Researcher: The target is a thioredoxin domain-containing protein from Chloroflexota.

Target sequence: MIPDFTLPLFSGYEYAGQSEVKLSELRGKVVVLNFWASWCKPCEQEAAELQQAWEFYEPTGQVIFLGVDYVDTEPEARIYLQKFHITFANGPDMGTRISQLFRIQGVPETYFIDKTGVLRYVQVGPFTSVGQIQAQIDALLSE

Starting minibinder: MIIYEITVKGKTYLIKHKPEDPDNPRPELPRLYRNGKMPSSDEQEEVFREFLKRLKKGEIKILPQ

Folding the sequences together gives this model.
């Protein structure tokens, strides 16, 4: 079991109409947790792929994507999110609470958490295809 | 490596950051220290907000390497 946390969410990037989300309340869903920042050039390489995967899985109701914006101002984060047409939930980690729990070393890093809250896979660095993201999610959904 | 120095409410902090470059595209995170240790998350949030504000204005001190 990974540590629990609450992620405050940017207005316009809520989960289920809520301005925050607690990881432990997402049991029953596969969670794709993406650490990024607006100043992170490699993050841009995967942003469209993450959004495409989100659009594919969102109608299933079985998967949630969460973006964690590392040490970033909200205006700059919004520019990034709007640039890549991101629609999944996103919020700030200005105090580095969440990034410390996960011991991230850089951005981007993406954590795949199964329906029981167990961390199953970590991608260090950007994804290069939607297929890479889908393969990890499908494996967790088939369990 | 870039080392920033910032004083907030009479306390002096260092922010250490290895930005991305063409030969090393994975940036290390900016990390905040006081007296060689990371402060609490509440303190980090306060200091990082001030840091980003001053950085945007060009009002942040960079220490020599």
């Amino acid at each position: 079991m990974i540590p629990d946390f609450t992620l405050p969410l940017f207005s316009g990037y809520e989960y289920a109409g809520q301005s925050e989300v607690k990881l432990s309340e997402l049991r029953g869903k596969v969670v794709v947790l993406n650490f990024w920042a607006s100043w992170c050039k490699p993050c841009e390489q995967e942003a469209a792929e993450l959004q495409q995967a989100w659009e594919f899985y969102e109608p299933t109701g079985q998967v949630i994507f969460l973006g964690v914006d590392y040490v970033d101002t909200e205006p700059e984060a919004r520019i990034y999110l709007q640039k890549f047409h991101i629609t999944f939930a996103n919020g700030p980690d200005m105090g580095t609470r969440i990034s410390q729990l996960f011991r991230i070393q850089g951005v981007p890093e993406t954590y795949f958490i199964d329906k029981t809250g167990v961390l199953r896979y970590v991608q260090v660095g950007p994804f290069t295809s939607v297929g890479q993201i889908q393969a990890q999610i499908d494996a967790l959904l088939s369990e | 490596m870039i080392i920033y120095e910032i004083t907030v409410k009479g306390k002096t902090y260092l922010i250490k950051h290895k930005p991305e470059d063409p030969d090393n595209p994975r940036p290390e995170l900016p990390r905040l220290y006081r007296n060689g240790k990371m402060p609490s998350s509440d303190e980090q949030e306060e200091v990082f907000r001030e840091f980003l504000k001053r950085l945007k204005k060009g009002e942040i001190k960079i220490l020599p390497q």

Modeller: All structures and binding outcomes here are computer predictions, not measurements.

Researcher: The first design has p.Phe48Ile and p.Arg49Asp. The binder's helical Phe48 rests on target Val71, Met94 and Thr96, and Arg49 on Met94.

Modeller: The pair is computed to be unfavorable. Ile48 reaches only Val71 and Asp49 makes no lasting contact, so the smaller side chains probably leave target Met94 underpacked.

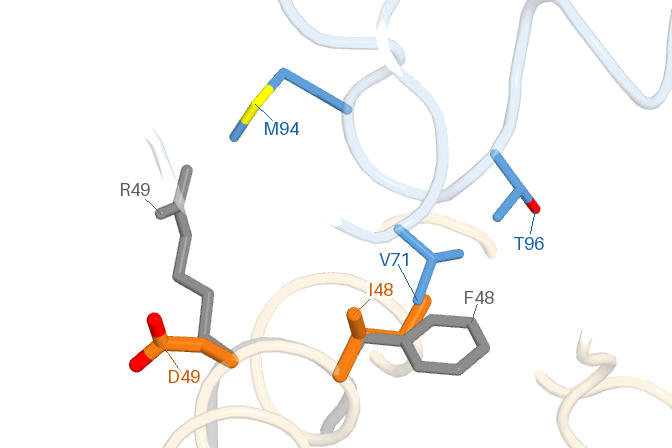
The p.Phe48Ile and p.Arg49Asp swaps beside target Val71, Met94 and Thr96, with old side chains gray, new ones orange and target residues blue. Throughout, dashed lines are the polar contacts of just the one model drawn; the discussion ignores those that don't recur across predictions.

Researcher: What about p.Gln44Leu with p.Glu45Ile? Helical Gln44 touches target Gly95 and hydrogen-bonds to Thr96; Glu45 touches Met94 and salt-bridges Arg97.

Modeller: These are computed to be strongly unfavorable. No reliable pose emerges, plausibly because hydrocarbon side chains can make neither polar link.

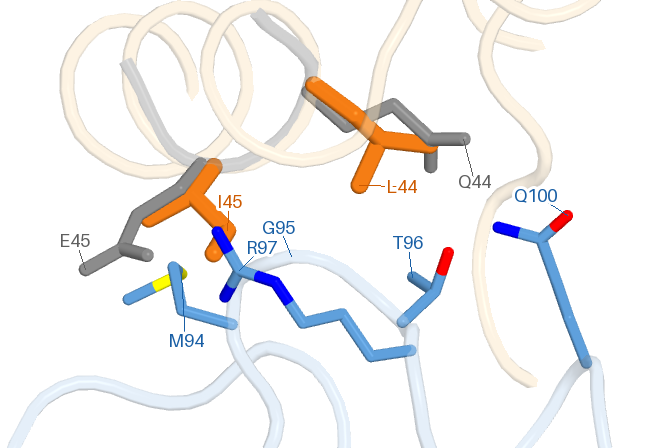
The p.Gln44Leu and p.Glu45Ile swaps overlaid on the earlier pose, near target Met94, Thr96 and Arg97.

Researcher: And p.Leu52Phe? Further along the helix, Leu52 lies against target Val71, Asp72, Thr73 and Met94.

Modeller: It is computed to be neutral, so the starting design remains the current lead. The ring keeps the same partners, while binder Phe48 loses target Thr96.

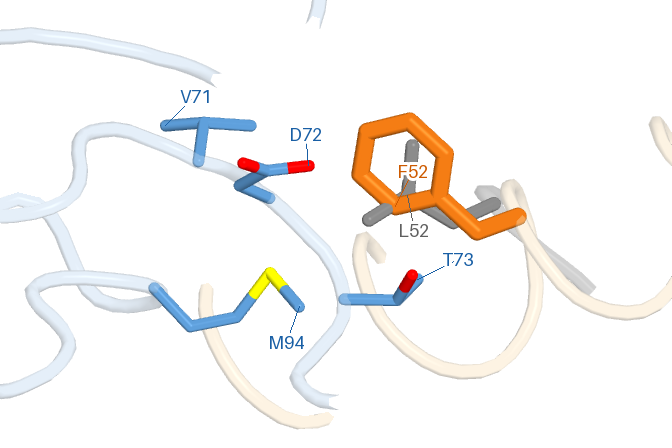
The p.Leu52Phe swap beside target Val71, Asp72, Thr73 and Met94.

Researcher: Take p.Pro30Met with p.Ser41Asn. The binder's strand residue Pro30 touches target Trp39 and Tyr70, with a backbone hydrogen bond to the latter. Helical Ser41 touches Gly95 and Arg97, bonding to Gly95's backbone.

Modeller: This design is computed to be favorable and becomes the current lead. Both hydrogen bonds survive, and Asn41's longer amide adds one to target Gln100. Binder Leu29 loses some packing, but Glu28 now engages target Trp39 and the backbones of Lys41 and Val107. Either swap could be responsible.

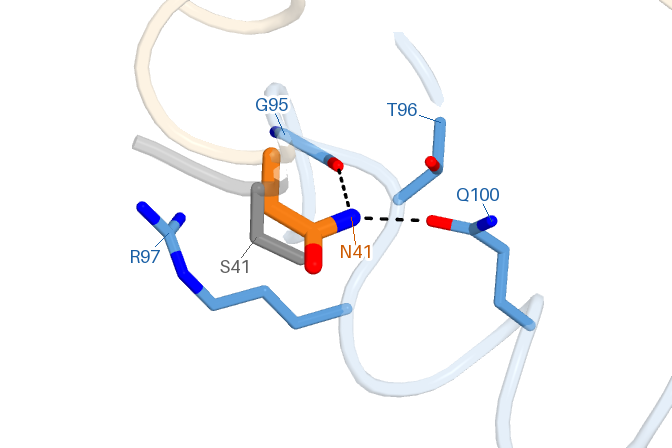
The p.Ser41Asn swap beside target Gly95, Arg97 and Gln100.

Researcher: How about p.Leu29Tyr and p.Asp42Asn? The strand's Leu29 touches target Gln105 and Gly106, and the helix's Asp42 salt-bridges Arg97.

Modeller: They are computed to be very unfavorable, with no dependable pose. Asparagine lacks the charge for that bridge, and tyrosine may crowd the target loop.

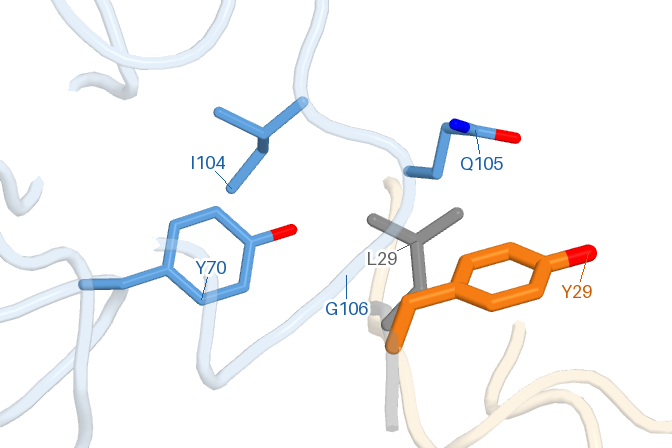
The p.Leu29Tyr swap overlaid on the earlier pose, near target Gln105 and Gly106.

Researcher: Consider p.Glu45Val with p.Phe48Tyr. Both old residues touch target Met94; Glu45 also pairs with Arg97, and Phe48 covers Val71 and Thr96.

Modeller: The result is computed to be sharply unfavorable, and placement becomes uncertain. Valine cannot form the salt bridge, and tyrosine may push a hydroxyl into a greasy patch.

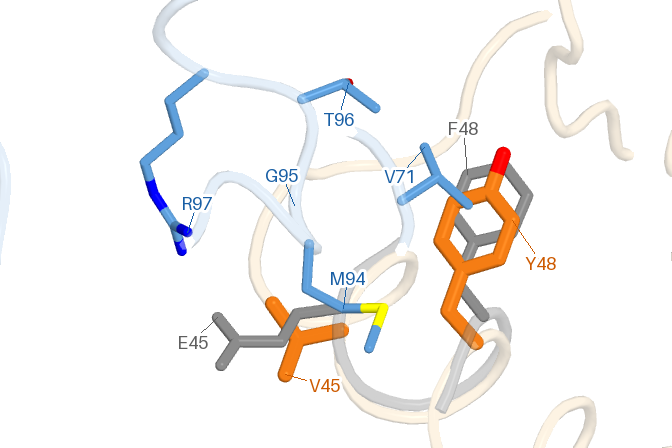
The p.Glu45Val and p.Phe48Tyr swaps overlaid on the earlier pose, near target Val71, Met94 and Arg97.

Researcher: And p.Glu28Asp with p.Phe48His? The binder's loop residue Glu28 holds target Trp39 and the Lys41 and Val107 backbones; Phe48 sits on Val71, Met94 and Thr96.

Modeller: This combination is computed to be highly unfavorable and yields no trustworthy pose. Aspartate may fall short of target Lys41, while histidine is more polar than phenylalanine.

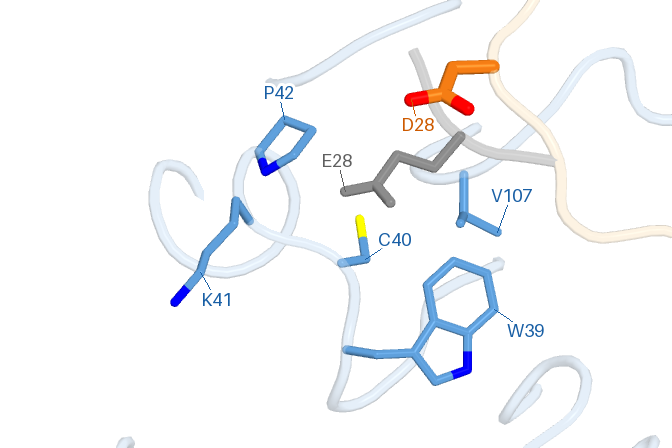
The p.Glu28Asp swap overlaid on the earlier pose, near target Trp39, Lys41 and Val107.

Researcher: What of p.Arg49Glu with p.Leu52Phe? Both old residues touch target Met94, and Leu52 also meets Val71, Asp72 and Thr73.

Modeller: Together they are computed to be unfavorable. Glu49 only grazes Met94, and Phe52 trades it for target Trp39. Thinner cover over the methionine may be the cost.

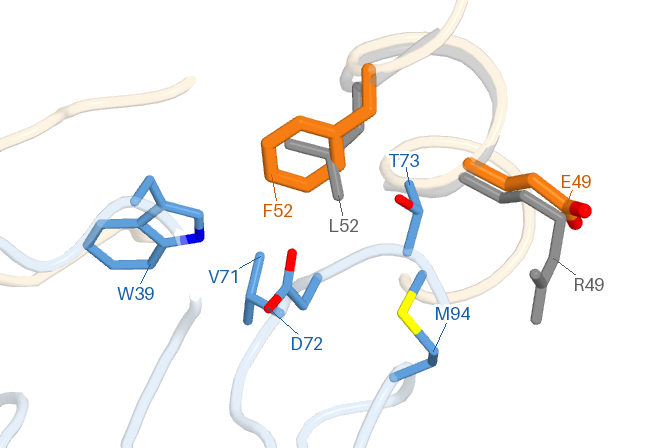
The p.Arg49Glu and p.Leu52Phe swaps beside target Trp39, Val71 and Met94.

Researcher: Then p.Glu28Gln and p.Glu45Gln? Binder Glu28 contacts target Trp39, Lys41 and Val107, while Glu45 contacts Met94 and Arg97.

Modeller: The change is computed to be strongly unfavorable. Gln28 loses the bond to target Lys41's backbone. Gln45 bonds to Gly95's backbone instead of Arg97, and binder Asp42's bridge goes too. Since the shapes hardly change, charge probably matters at one or both positions.

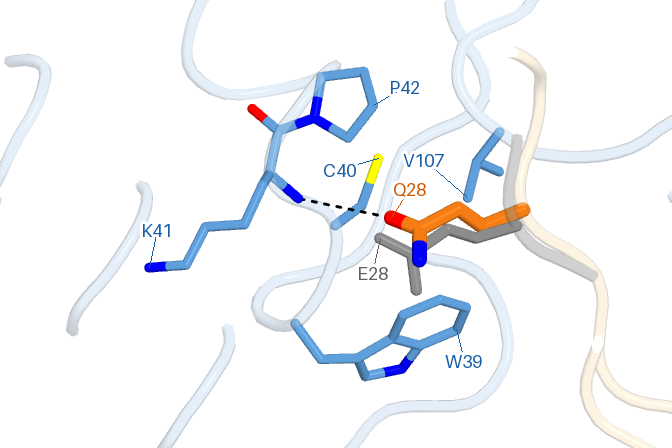
The p.Glu28Gln swap beside target Trp39, Lys41 and Val107.

Researcher: How do p.Glu28Arg and p.Leu52Pro fare? Glu28 has those same partners, and Leu52 spans target Val71 to Thr73 plus Met94.

Modeller: They are computed to be deeply unfavorable. Arg28 merely brushes target Gln105 and Gly106, Pro52 keeps only Val71 and Asp72, and binder Asn41 loses its contacts. Charge reversal and a proline-distorted helix are both plausible causes.

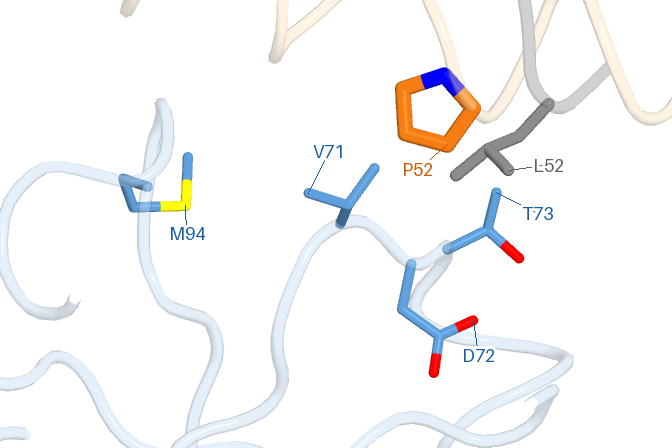
The p.Leu52Pro swap beside target Val71, Asp72, Thr73 and Met94.

Researcher: And p.Met30Glu with p.Asn41Leu? Binder Met30 contacts target Trp39 and Tyr70; Asn41 touches Arg97 and bonds to Gly95 and Gln100.

Modeller: This is computed to be very unfavorable, without a convincing pose. Leucine cannot make those side-chain bonds, and glutamate may suit the tryptophan surface poorly.

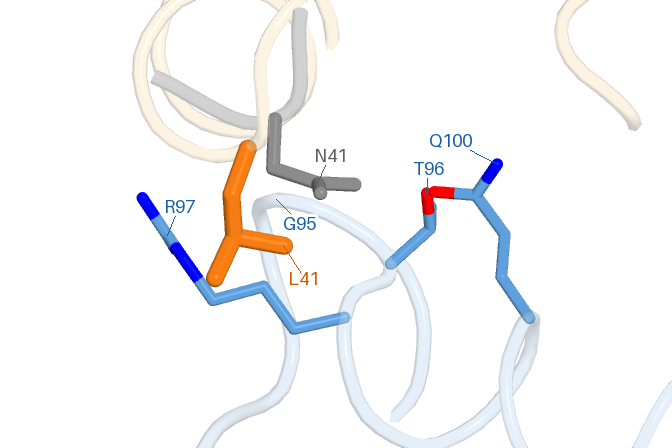
The p.Asn41Leu swap overlaid on the earlier pose, near target Gly95, Arg97 and Gln100.

Researcher: Take p.Arg26Val with p.Asn41Gly. The binder's loop residue Arg26 has no stable partner, while Asn41 contacts target Gly95, Arg97 and Gln100.

Modeller: The design is computed to be sharply unfavorable. Val26 skims target Pro42, Gly41 scarcely reaches Gly95 and Arg97, and binder Glu45 loses its salt bridge. The amide may help seat the helix.

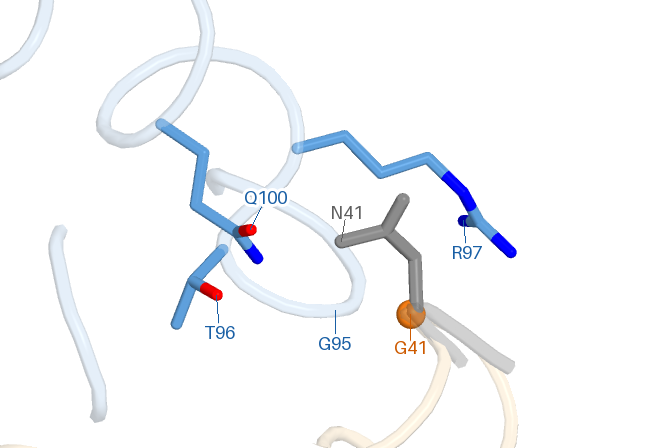
The p.Asn41Gly swap beside target Gly95, Arg97 and Gln100.

Researcher: What about p.Arg26Met and p.Asn41Val, replacing the same unengaged arginine and hydrogen-bonding asparagine?

Modeller: These too are computed to be strongly unfavorable. Met26 grazes target Pro42. Val41 touches Gly95 and Arg97 without hydrogen bonding, and the salt bridges to Arg97 vanish, suggesting that packing alone is insufficient here.

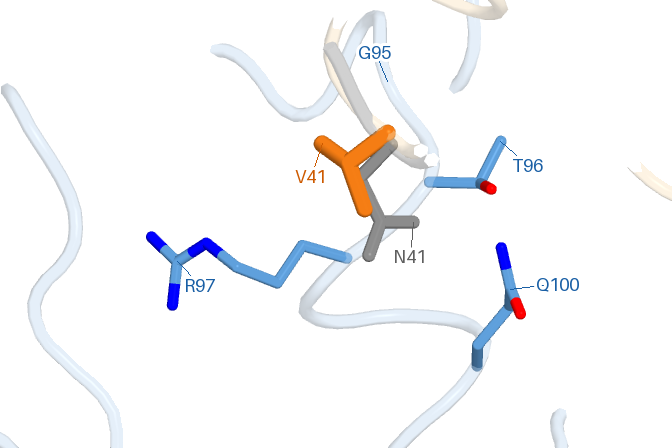
The p.Asn41Val swap beside target Gly95, Arg97 and Gln100.

Researcher: And p.Lys18Tyr with p.Asn41Asp? The binder's strand residue Lys18 brushes target Gln105, and Asn41 bonds to Gly95 and Gln100.

Modeller: The pair is computed to be highly unfavorable. Tyr18 finds no steady partner. Asp41 keeps target Arg97 and Gln100 but loses the Gly95 backbone bond. That position may need a hydrogen-bond donor, which serine and asparagine both supply.

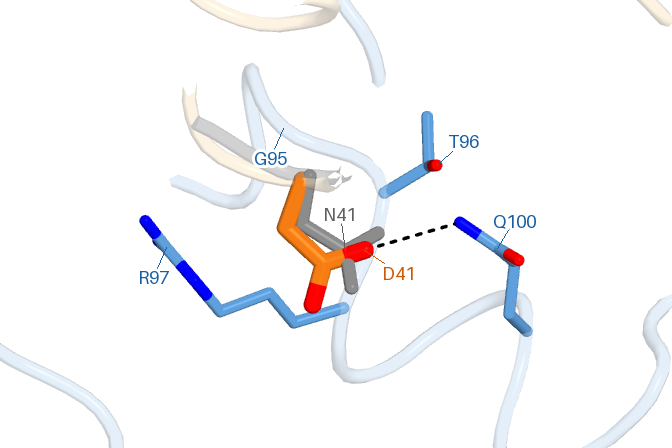
The p.Asn41Asp swap beside target Gly95, Arg97 and Gln100.

Researcher: What does p.Leu52Phe do alone in the current lead, where Leu52 still meets target Val71, Asp72, Thr73 and Met94?

Modeller: Here it is computed to be strongly unfavorable, with no reliable pose. It was neutral in the starting design and less costly alongside p.Arg49Glu. The contacts don't explain that difference.

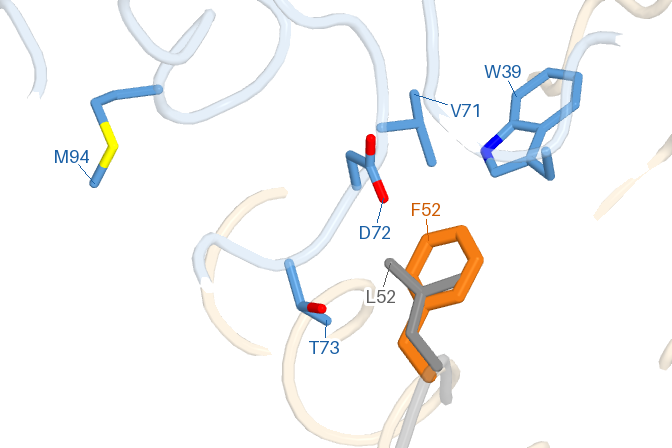
The p.Leu52Phe swap near target Trp39, Val71, Thr73 and Met94.

Researcher: Consider p.Lys18Arg with p.Arg49Met. Binder Lys18 skims target Gln105, and Arg49 leans on Met94.

Modeller: The effect is computed to be roughly neutral, and the current lead stands. Arg18 bonds to Gln105's backbone and Met49 shifts to target Thr73, but binder Phe48 and Leu52 lose Met94. Gains and losses may cancel.

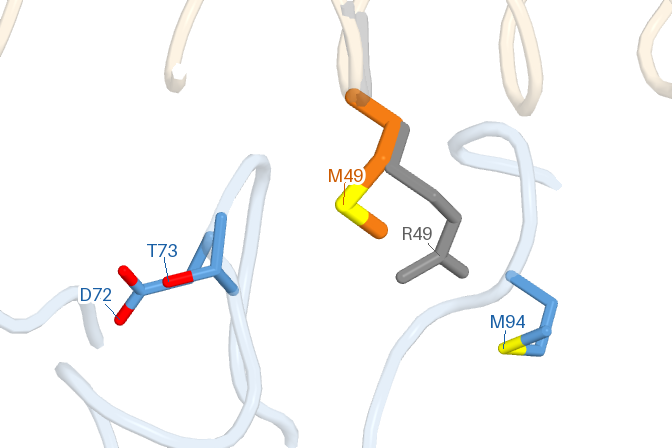
The p.Arg49Met swap beside target Asp72, Thr73 and Met94.

Researcher: And p.Glu45Met with p.Phe48Leu? Glu45 contacts target Met94 and Arg97; Phe48 contacts Val71, Met94 and Thr96.

Modeller: They are computed to be very unfavorable, leaving the placement unresolved. Losing the charge, the broad ring or both probably outweighs any new hydrophobic packing.

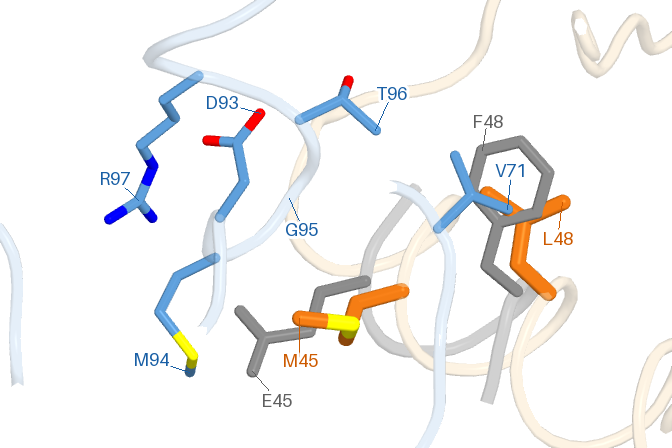
The p.Glu45Met and p.Phe48Leu swaps overlaid on the earlier pose, near target Val71, Met94 and Arg97.

Researcher: How about p.Pro27Tyr with p.Leu29Ala? The binder's loop residue Pro27 touches target Val107, and Leu29 touches Gln105 and Gly106.

Modeller: This design is computed to be favorable and takes over as the current lead. Tyr27 spreads across target Gln105, Gly106 and Val107, while Ala29 makes only light contact, perhaps leaving room for the ring. Binder Arg26 gains a bond to target Val124's backbone, and Arg31 to those of Ile104 and Gln105. Neither swap can be credited alone.

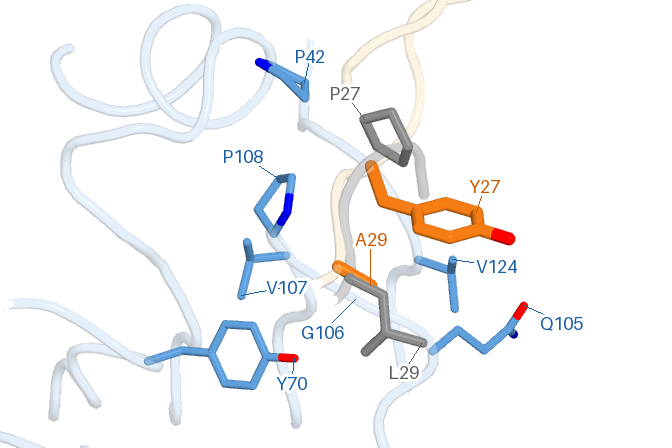
The p.Pro27Tyr and p.Leu29Ala swaps beside target Gln105, Gly106, Val107 and Val124.

Researcher: And p.Pro25Gly? In the same binder loop, Pro25 just brushes target Gln45 and Pro126.

Modeller: The swap is computed to be favorable and is kept. Gly25 has no lasting contact, but added flexibility may let its neighbors resettle. Binder Arg26 trades its Val124 bond for packing on target Pro126, and Tyr27 exchanges Val107 for Val124. Binder Gln44 also gains a bond to target Gln100.

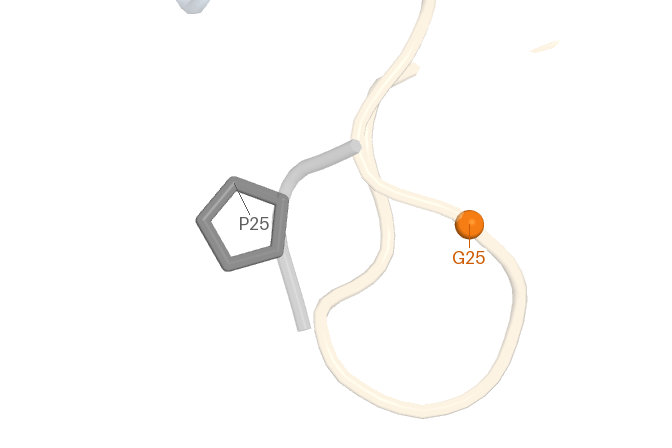
The p.Pro25Gly swap with the old binder overlaid on the new pose, and no target residue near enough to draw.

Researcher: Which design is best overall?

Modeller: That one, carrying p.Pro25Gly, p.Pro27Tyr, p.Leu29Ala, p.Pro30Met and p.Ser41Asn. It is predicted to bind far better than the start, with a confidently modelled interface.

Final sequence: MIIYEITVKGKTYLIKHKPEDPDNGRYEAMRLYRNGKMPSNDEQEEVFREFLKRLKKGEIKILPQ

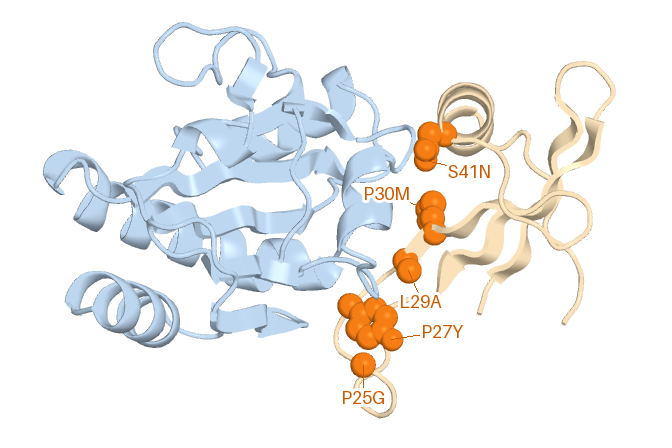
The final complex, target pale blue and binder pale orange, with side chains that differ from the start as orange spheres.

Researcher: What does this target want from a binder?

Modeller: On the binder's helix, the predictions favor acidic residues at 42 and 45 facing target Arg97, and amides at 41 and 44 bonding around Gly95, Thr96 and Gln100. Binder Phe48 and Leu52 cover target Val71 and Met94, helped by Arg49's long side chain on Met94.

In the binder's loop and strand, they favor Glu28 against target Trp39, Lys41 and Val107, and Met30 against Trp39 and Tyr70. They also favor a flexible 25, and an aromatic 27 paired with a small 29 beside target Gln105 and Gly106.

Most swaps came in pairs, so individual preferences are tentative. The predictions argue against removing the acidic charges, shortening Glu28, losing the hydrogen-bond donor at 41, replacing Phe48, placing an acid at 49, or putting proline or phenylalanine at 52.